# Side-chain swaps at a nanobody interface with nucleoid-associated protein E6J44_02560

## The starting design and its pose

The starting design was a 121-residue nanobody (VHH) modelled against the nucleoid-associated protein E6J44_02560 from Chloroflexota. All structures and outcomes described here are computational predictions, and none was checked by experiment.

Target sequence: MNMREIQKMQQDMQRKLAKMQEELESSQFTGTAGGGAVTITMNGKFEMSSVKIDPEAFNAEDIAELEVMVLAAARDAFNKANEAQERLASNVTGGMRIPGLF

Starting nanobody: EVQLVESGGGTVQPGGSLRLSCEVSGTGFSIYLMGWDRQAPGKQRELVATILSSGFIFYADSVKGRFAISRDKDKNTVYLEMNNLKPEDTAVYYCDVLYKDRRTRTVRDSWGQGTQVTVSS

The two are predicted to dock like this:
């Protein structure tokens, strides 16, 4: 394989990865805690967009519980987004792991 | 280290009842949520019921009016009373807990090994 062929392969991979990142950015993943007491939404690039808190699930004195539920919902959203990123990356690379993609 | 011990599963006819229990043991943690998930063969794990340490309770729509979750704070034990059981309730039921490890200050999930509930005639 000559240098020109390597450069074309690299450019093609860069285009596929750019399209993958665009798809991840437009995606939406929802994490929850406490059966929906807290809901957090993020995209496939792990950018958070909203937090929703059920006012019936917490009293004013429950701040510590609310804080823990926020952490749990954020982790749940992250895990879902991360799974989707791994699936999409696997489809683009044919199952090959590429350093720096994740 | 958190340990969960589930019990109360079994086989019943449609319309029957079962009571699951799960005791959470160990030291060095604070519990914020206890609950039950289930996974039927070939299906994804789904939330059944949760109870927050504040007392707030959530039920999945499929079990509302038939299942009742409760807890004993002194024993760190959660219960699931399952009434009017249907074949679609057949699954492995997992006790889960959301807790904060006081030493590392991290929030963690833990699940038990599960207990089989089978509803068949």
């Amino acid at each position: 394989m000559n240098m020109r062929e390597i450069q074309k392969m690299q450019q093609d991979m860069q285009r596929k990865l750019a399209k993958m990142q665009e798809e991840l950015e437009s995606s939406q993943f929802t994490g929850t805690a406490g059966g929906g007491a807290v809901t957090i939404t993020m995209n496939g690039k792990f950018e958070m967009s909203s937090v929703k808190i059920d006012p019936e699930a917490f009293n004013a004195e429950d701040i510590a519980e609310l804080e823990v539920m926020v952490l749990a919902a954020a982790r749940d959203a992250f895990n879902k987004a991360n799974e989707a990123q791994e699936r999409l990356a696997s489809n683009v690379t044919g199952g090959m792991r590429i350093p720096g993609l994740f | 280290e958190v340990q969960l011990v589930e019990s109360g599963g079994g086989t019943v006819q449609p319309g029957g009842s079962l009571r699951l229990s799960c005791e959470v043991s160990g030291t060095g943690f604070s519990i914020y949520l206890m609950g039950w998930d289930r996974q039927a063969p070939g299906k994804q794990r789904e939330l059944v019921a949760t109870i927050l340490s504040s007392g707030f309770i959530f039920y999945a729509d499929s079990v509302k009016g038939r299942f009742a979750i409760s807890r004993d704070k002194d024993k760190n034990t959660v219960y699931l009373e399952m009434n009017n059981l249907k074949p679609e309730d057949t699954a492995v039921y997992y006790c889960d807990v959301l807790y904060k490890d006081r030493r590392t200050r991290t929030v963690r999930d833990s699940w038990g090994q599960g207990t089989q509930v089978t509803v068949s005639s």

Residues are numbered sequentially along each chain, without an antibody numbering scheme. The nanobody sat against a target helix and its neighbouring loops. In CDR1, Y32 lay against target E65 and V68, and L33 against target M69. In CDR3, L98 covered target V68, M69 and A72, while V107 touched target V68 and L71. Target R75 formed a hydrogen bond with the backbone of binder V107 and a salt bridge with binder D109.

In CDR2, S53 and the backbone of S54 hydrogen-bonded to target E65, and S54 also bonded to the backbone of target A57. Binder L52 met target G34, F58 and M69, binder F56 rested on target E56 and A57, and the binder's own F58 lay over target G35. In each round, a script applied swaps to the best design so far, and swap names always refer to the binder.

## CDR2 and the target's glycine loop

In round 1, F58R/V107L/R108Y was predicted to be tolerated, with no clear gain, and was not kept. Binder R58 hydrogen-bonded to the backbone of target G35 and G36 and formed a salt bridge with target D54, while L107 extended its packing to target A72 and R75. Binder Y108 made no lasting contact, and the salt bridge from binder D109 disappeared. The added contacts therefore did not amount to a better design.

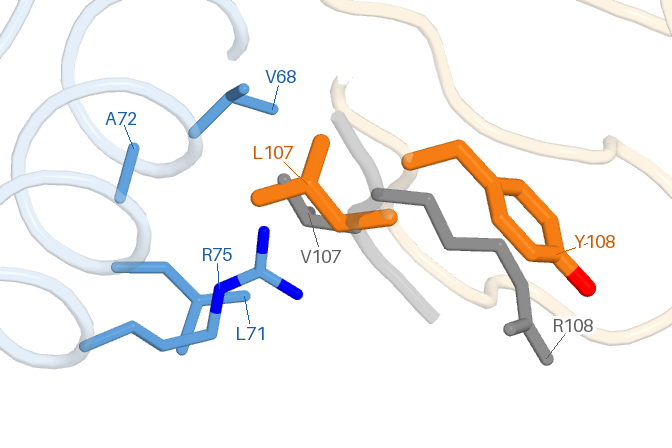
V107L and R108Y beside target V68, L71, A72 and R75, with old side chains in gray, new ones in orange and target residues in blue. Throughout, dashed lines are the polar contacts of just the one model drawn; the text counts only contacts that most of the models share.

Round 2 tried F56W/F58Q/L98S, which was predicted to weaken binding. The variant could not be placed reliably, so its contacts were unknown. Serine would probably give up the nonpolar cover that binder L98 provided for target V68, M69 and A72, but either of the other swaps could also have contributed.

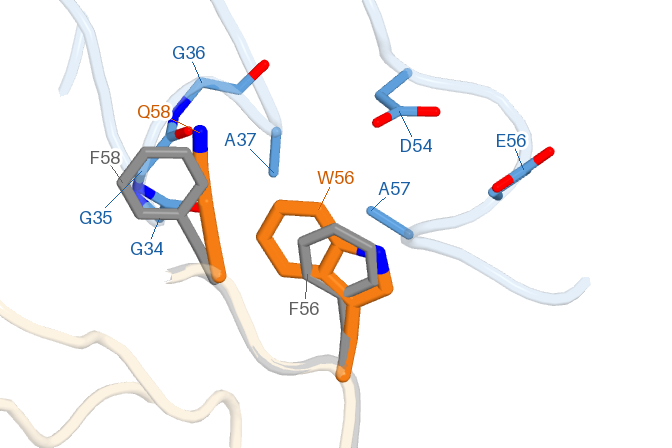
F56W and F58Q, laid onto the earlier design's pose, near target G35, D54, E56 and A57.

L52M, alone in round 3, was predicted to be advantageous and was carried forward. Methionine kept the contacts with target F58 and M69 and exchanged target G34 for E65. Its longer, unbranched side chain may have fitted more easily between the aromatic ring and the helix while remaining hydrophobic.

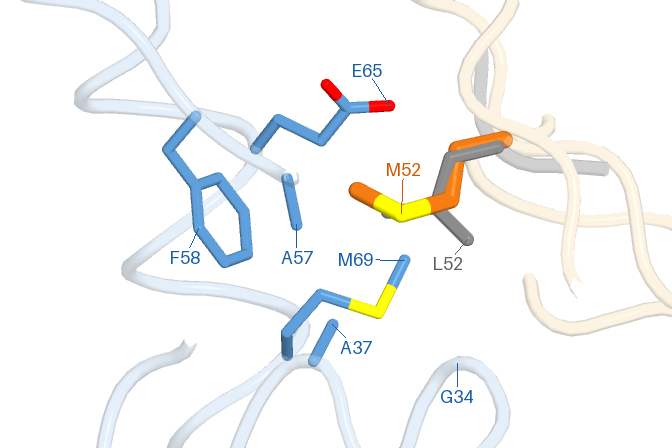
L52M among target G34, F58, E65 and M69.

In round 4, F58Y was predicted to be neutral, and the L52M design remained the best so far. Tyrosine lay on target G35 as phenylalanine had. Glycine leaves its backbone exposed to a flat ring, and the added hydroxyl found no evident partner.

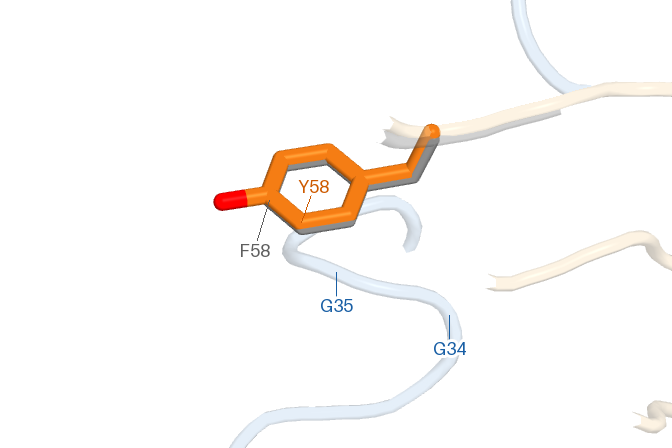
F58Y beside target G34 and G35.

## Around target E65 and the acidic patch

Round 5 introduced S53E, which was predicted to be severely damaging. Binder S53 had hydrogen-bonded to target E65 through both its side chain and its backbone, and no dependable pose emerged after the swap. The likely cause was that a small hydrogen-bond donor had become a longer, negatively charged group facing another carboxylate.

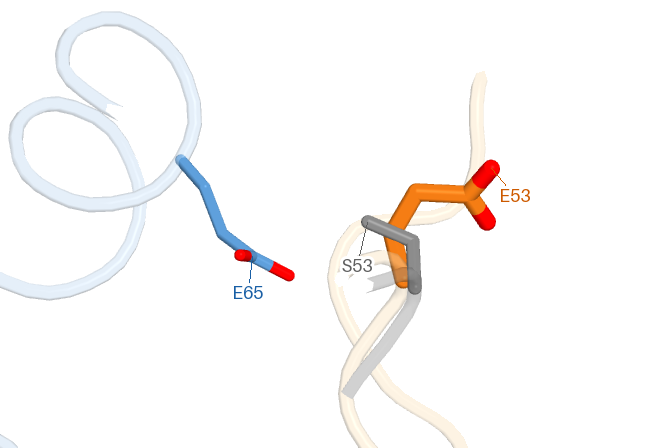
S53E, superimposed on the earlier design's pose, next to target E65.

L33F/S54M/F56P in round 6 was predicted to weaken binding greatly, and the variant's placement was uncertain. Methionine lacked the hydroxyl with which binder S54 had by then engaged target E65. Proline removed the ring lying on target E56 and A57, and phenylalanine added bulk near target M69. Any of these could have been responsible.

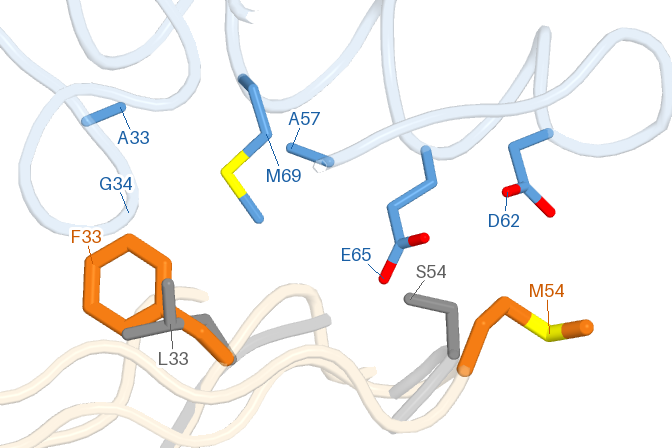
S54M and L33F, laid onto the earlier design's pose, with target G34, D62, E65 and M69.

Y32H, in round 7, was predicted to be tolerated but was not adopted. Histidine still lay against target E65 and V68 and added a hydrogen bond to E65, while binder V107 gained contact with target A72. However, E65 lost its contact with binder M52 and its bonds to the backbones of binder S53 and S54. The gains and losses may have cancelled.

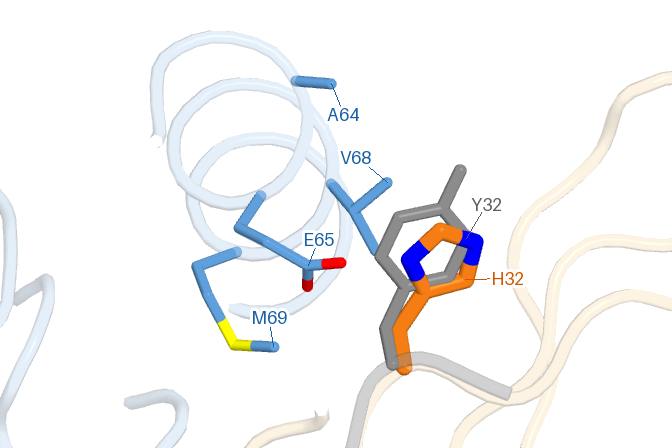
Y32H against target A64, E65, V68 and M69.

Round 8 combined T50F/F56W/F58N and was predicted to be highly damaging, with no trustworthy pose. Binder T50 had only grazed target G34 and G35, so a phenyl ring there may have crowded the loop. That effect could not be separated from enlarging the ring at binder position 56 or removing the one at 58.

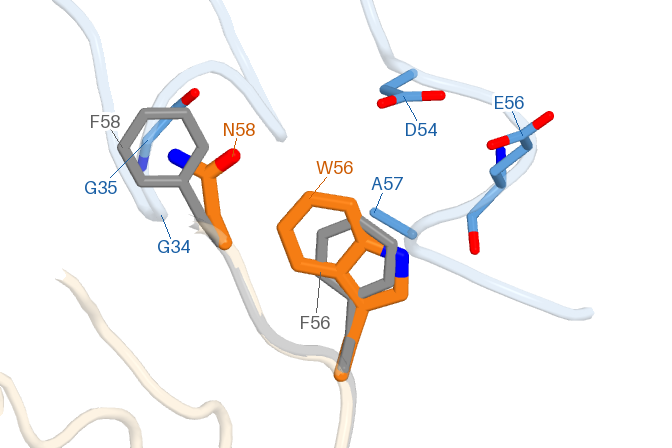
F56W and F58N, placed on the earlier design's pose, near target G34, G35, D54 and E56.

In round 9, F56Y/F58Y/R108Y was predicted to strengthen binding, and all three swaps joined L52M in the best design so far. Binder Y56 stayed on target E56 and A57 and added a hydrogen bond to target D54. Binder Y58 still covered target G35, Y108 only brushed target R75, and the salt bridge from binder D109 to R75 was lost. Because F58Y alone had been neutral, the new bond to D54 was the most plausible source of the gain, although F56Y was not tested alone.

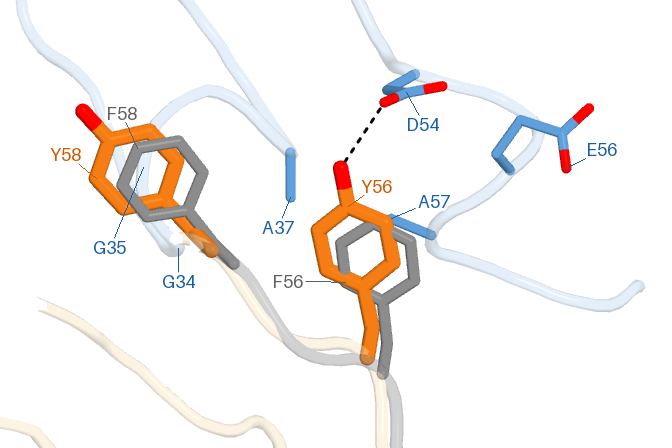
F56Y and F58Y with target G35, D54, E56 and A57.

## Between the target helix and its neighbouring loops

Round 10 applied L33Q/Y56W/L98I, which was predicted to be damaging. Tryptophan preserved the packing on target E56 and A57 but lost the bond to D54. Binder Q33 hydrogen-bonded to the backbone of target G34, and I98 kept target M69 and A72 but no longer reached V68. Binder positions 33 and 52 both lost contact with target M69. New contacts from binder M52 to target G34 and from V107 to target A72 apparently did not compensate.

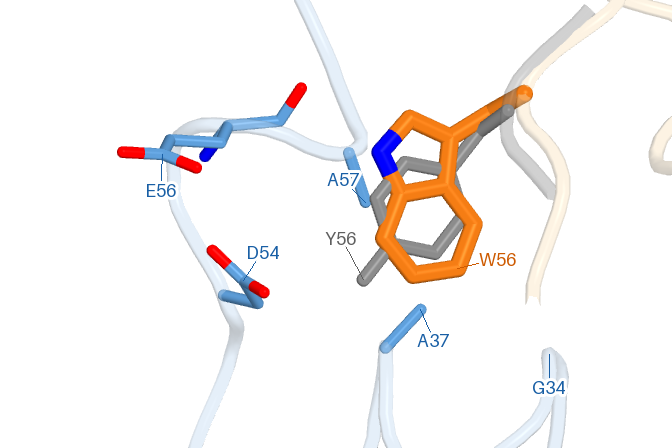
Y56W near target D54, E56 and A57.

For M52V/S54K/Y56R in round 11, the prediction was much weaker binding, and the pose was unreliable. Valine shortened the side chain that had reached target F58, E65 and M69, and the other swaps removed hydroxyls bonded to target E65 and D54. Adding positive charge near this acidic surface was not enough, perhaps because side-chain shape and bond geometry mattered more.

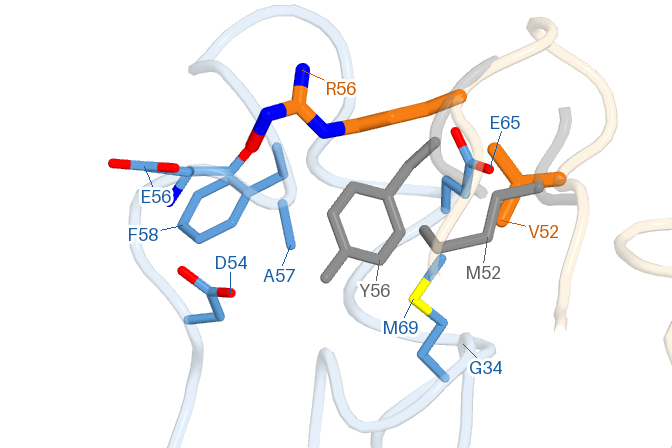
Y56R and M52V with target D54, E56, F58, E65 and M69.

Y32K/S53G/Y56M, in round 12, was predicted to be strongly damaging. No convincing arrangement of the complex was obtained. The swaps removed two aromatic rings, along with the hydroxyls that binder S53 and Y56 had offered to target E65 and D54. Glycine may also have loosened CDR2, but the individual effects were unresolved.

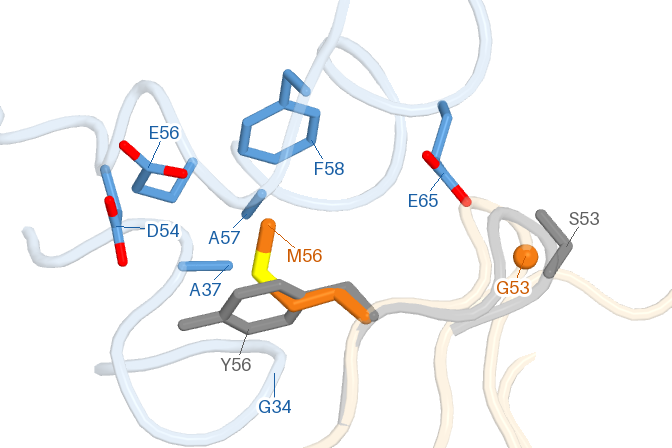
Y56M and S53G, overlaid on the earlier design's pose, near target D54, E56, A57 and E65.

In round 13, L33I/Y58V/K100R was predicted to weaken binding. Binder I33 still touched target M69, V58 still touched target G35, and R100 remained at the fringe of target V68. The losses appeared elsewhere: binder S54 gave up its side-chain bond to target E65, and L98 no longer met target M69. The β-branched replacements may have shifted how the nanobody sat.

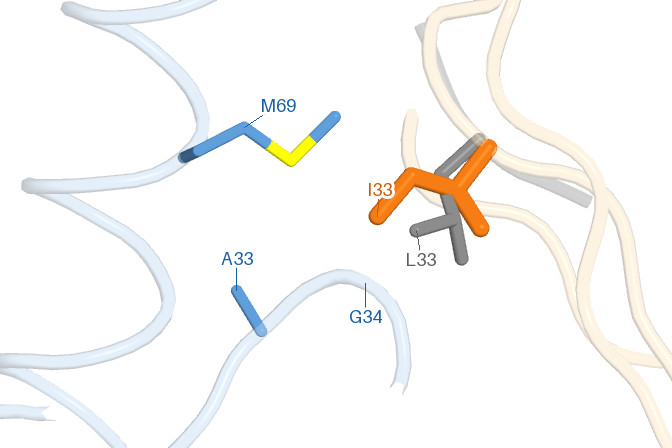
L33I beside target A33, G34 and M69.

Round 14 tested T50Y/Y58S/K100Y, which was predicted to weaken binding sharply and left the pose undetermined. As in round 8, a large ring at binder position 50 came with loss of the ring at 58. This suggested that the combination suited the glycine loop poorly, without showing which swap mattered or excluding a role for K100Y.

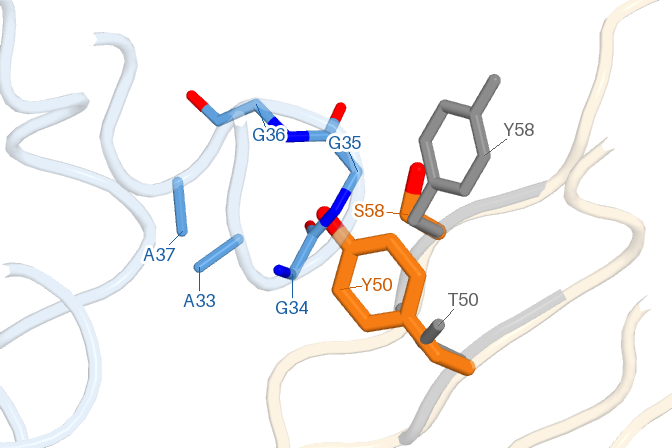
Y58S and T50Y, laid onto the earlier design's pose, along target A33 to A37.

The single swap L33R in round 15 was predicted to be damaging. Arginine still lay against target M69, so the contacts did not explain the result. One possibility was the cost of partly burying a charge beside a methionine that leucine had matched in character.

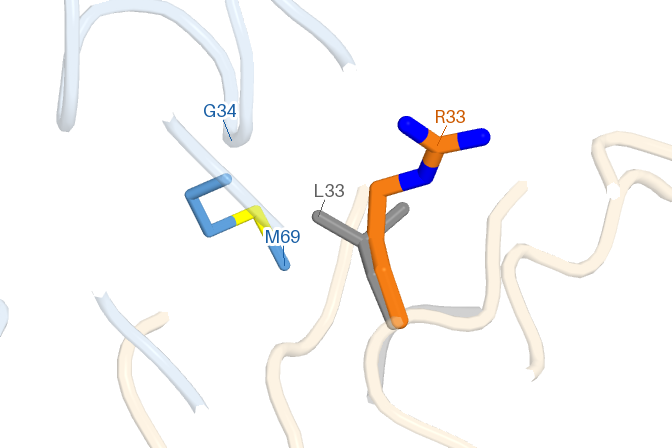
L33R next to target G34 and M69.

L33F/S53T/Y56F in round 16 was predicted to be very damaging, and the variant could not be positioned with confidence. Y56F removed the hydroxyl bonded to target D54, yet earlier designs had held a pose with phenylalanine there. Crowding therefore seemed a likelier main cause, whether from binder F33 near target M69 or from the extra methyl of T53 near target E65.

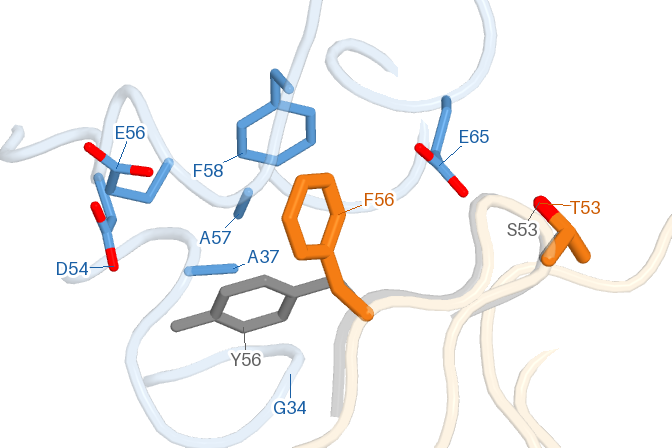
Y56F and S53T, set on the earlier design's pose, with target D54, E56, A57 and E65.

Round 17 made the reversion Y58F, which was predicted to leave binding essentially unchanged, and Y58 was retained. Either ring covered target G35. In agreement with round 4, the hydroxyl at this binder position appeared dispensable.

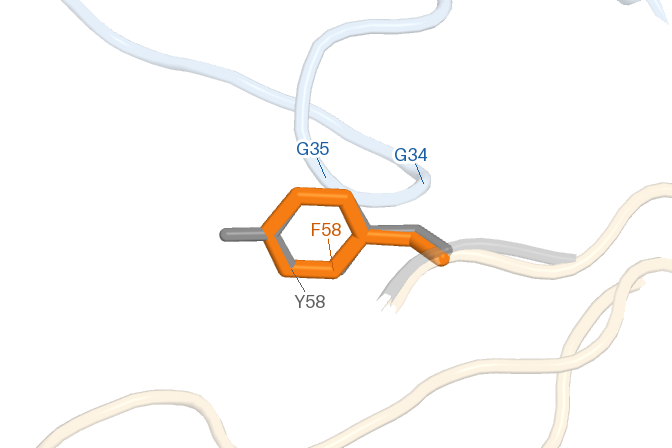
Y58F beside target G34 and G35.

In round 18, S54N/K100M/R105G was predicted to be advantageous and was kept. Whereas binder S54 had bonded to target E65, N54 hydrogen-bonded to the backbone of target A57 and to target D62, against which it also rested. Binder L33 gained contact with target G34, and S53 lost its backbone bond to E65. Binder M100 scarcely reached target V68 and G105 made no stable contact, so the asparagine amide, able to bridge two partners, was the likeliest contributor. No variant isolated it.

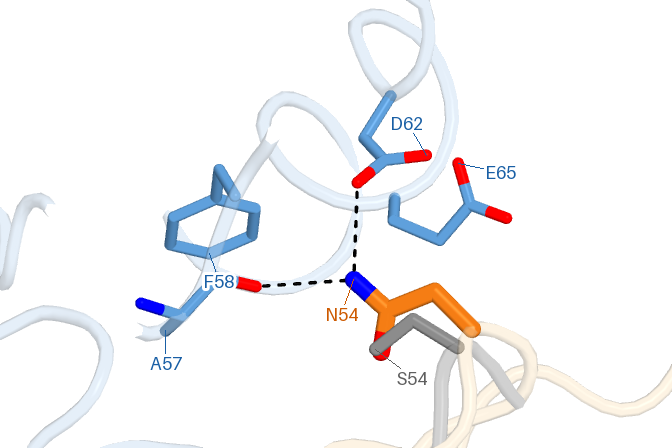
S54N among target A57, F58, D62 and E65.

## The resulting interface

The round 18 design was the best overall and carried L52M/S54N/F56Y/F58Y/K100M/R105G/R108Y. It was predicted to be far better than the starting design, and its interface was modelled with moderate confidence.

Final nanobody: EVQLVESGGGTVQPGGSLRLSCEVSGTGFSIYLMGWDRQAPGKQRELVATIMSNGYIYYADSVKGRFAISRDKDKNTVYLEMNNLKPEDTAVYYCDVLYMDRRTGTVYDSWGQGTQVTVSS

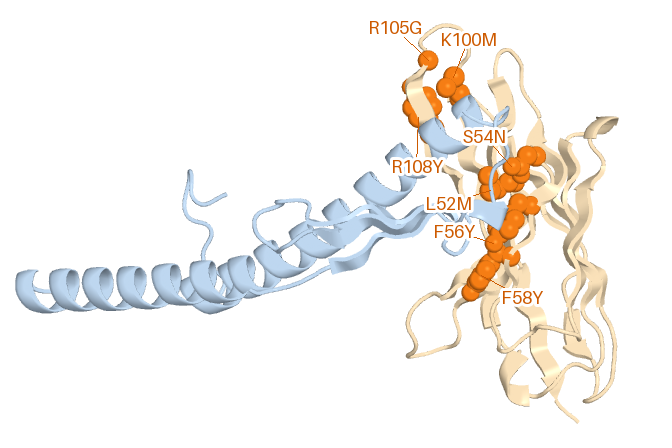
The whole final complex, with the target in pale blue, the binder in pale orange and side chains that differ from the start as orange spheres.

## What the predictions favored at this site

The predictions favored nonpolar cover for the target helix around V68, M69, L71 and A72, supplied by binder Y32, L33, M52, L98 and V107. Methionine at 52 was the only swap to give a predicted gain by itself, and histidine was tolerated at 32. Leucine remained the preferred residue at 33, where arginine was unfavorable alone and the other replacements occurred only in unfavorable combinations.

Near the target's acidic residues, the predictions favored neutral hydrogen-bond donors in CDR2: S53 for target E65, N54 for target D62 and the A57 backbone, and Y56 for target D54. Support for the latter two came from combined swaps. Over target G35, phenylalanine and tyrosine served equally at binder position 58, and arginine was tolerated in one combination. Target R75 remained bonded to the backbone of binder V107, whereas its salt bridge with binder D109 appeared unnecessary.

The clearest features to avoid were a negative charge at binder position 53 and arginine at 33. With less certainty, because the swaps came in groups, the predictions also disfavored large rings at 50, methionine or lysine at 54, tryptophan or nonaromatic residues at 56, small side chains at 58, and serine or isoleucine at 98.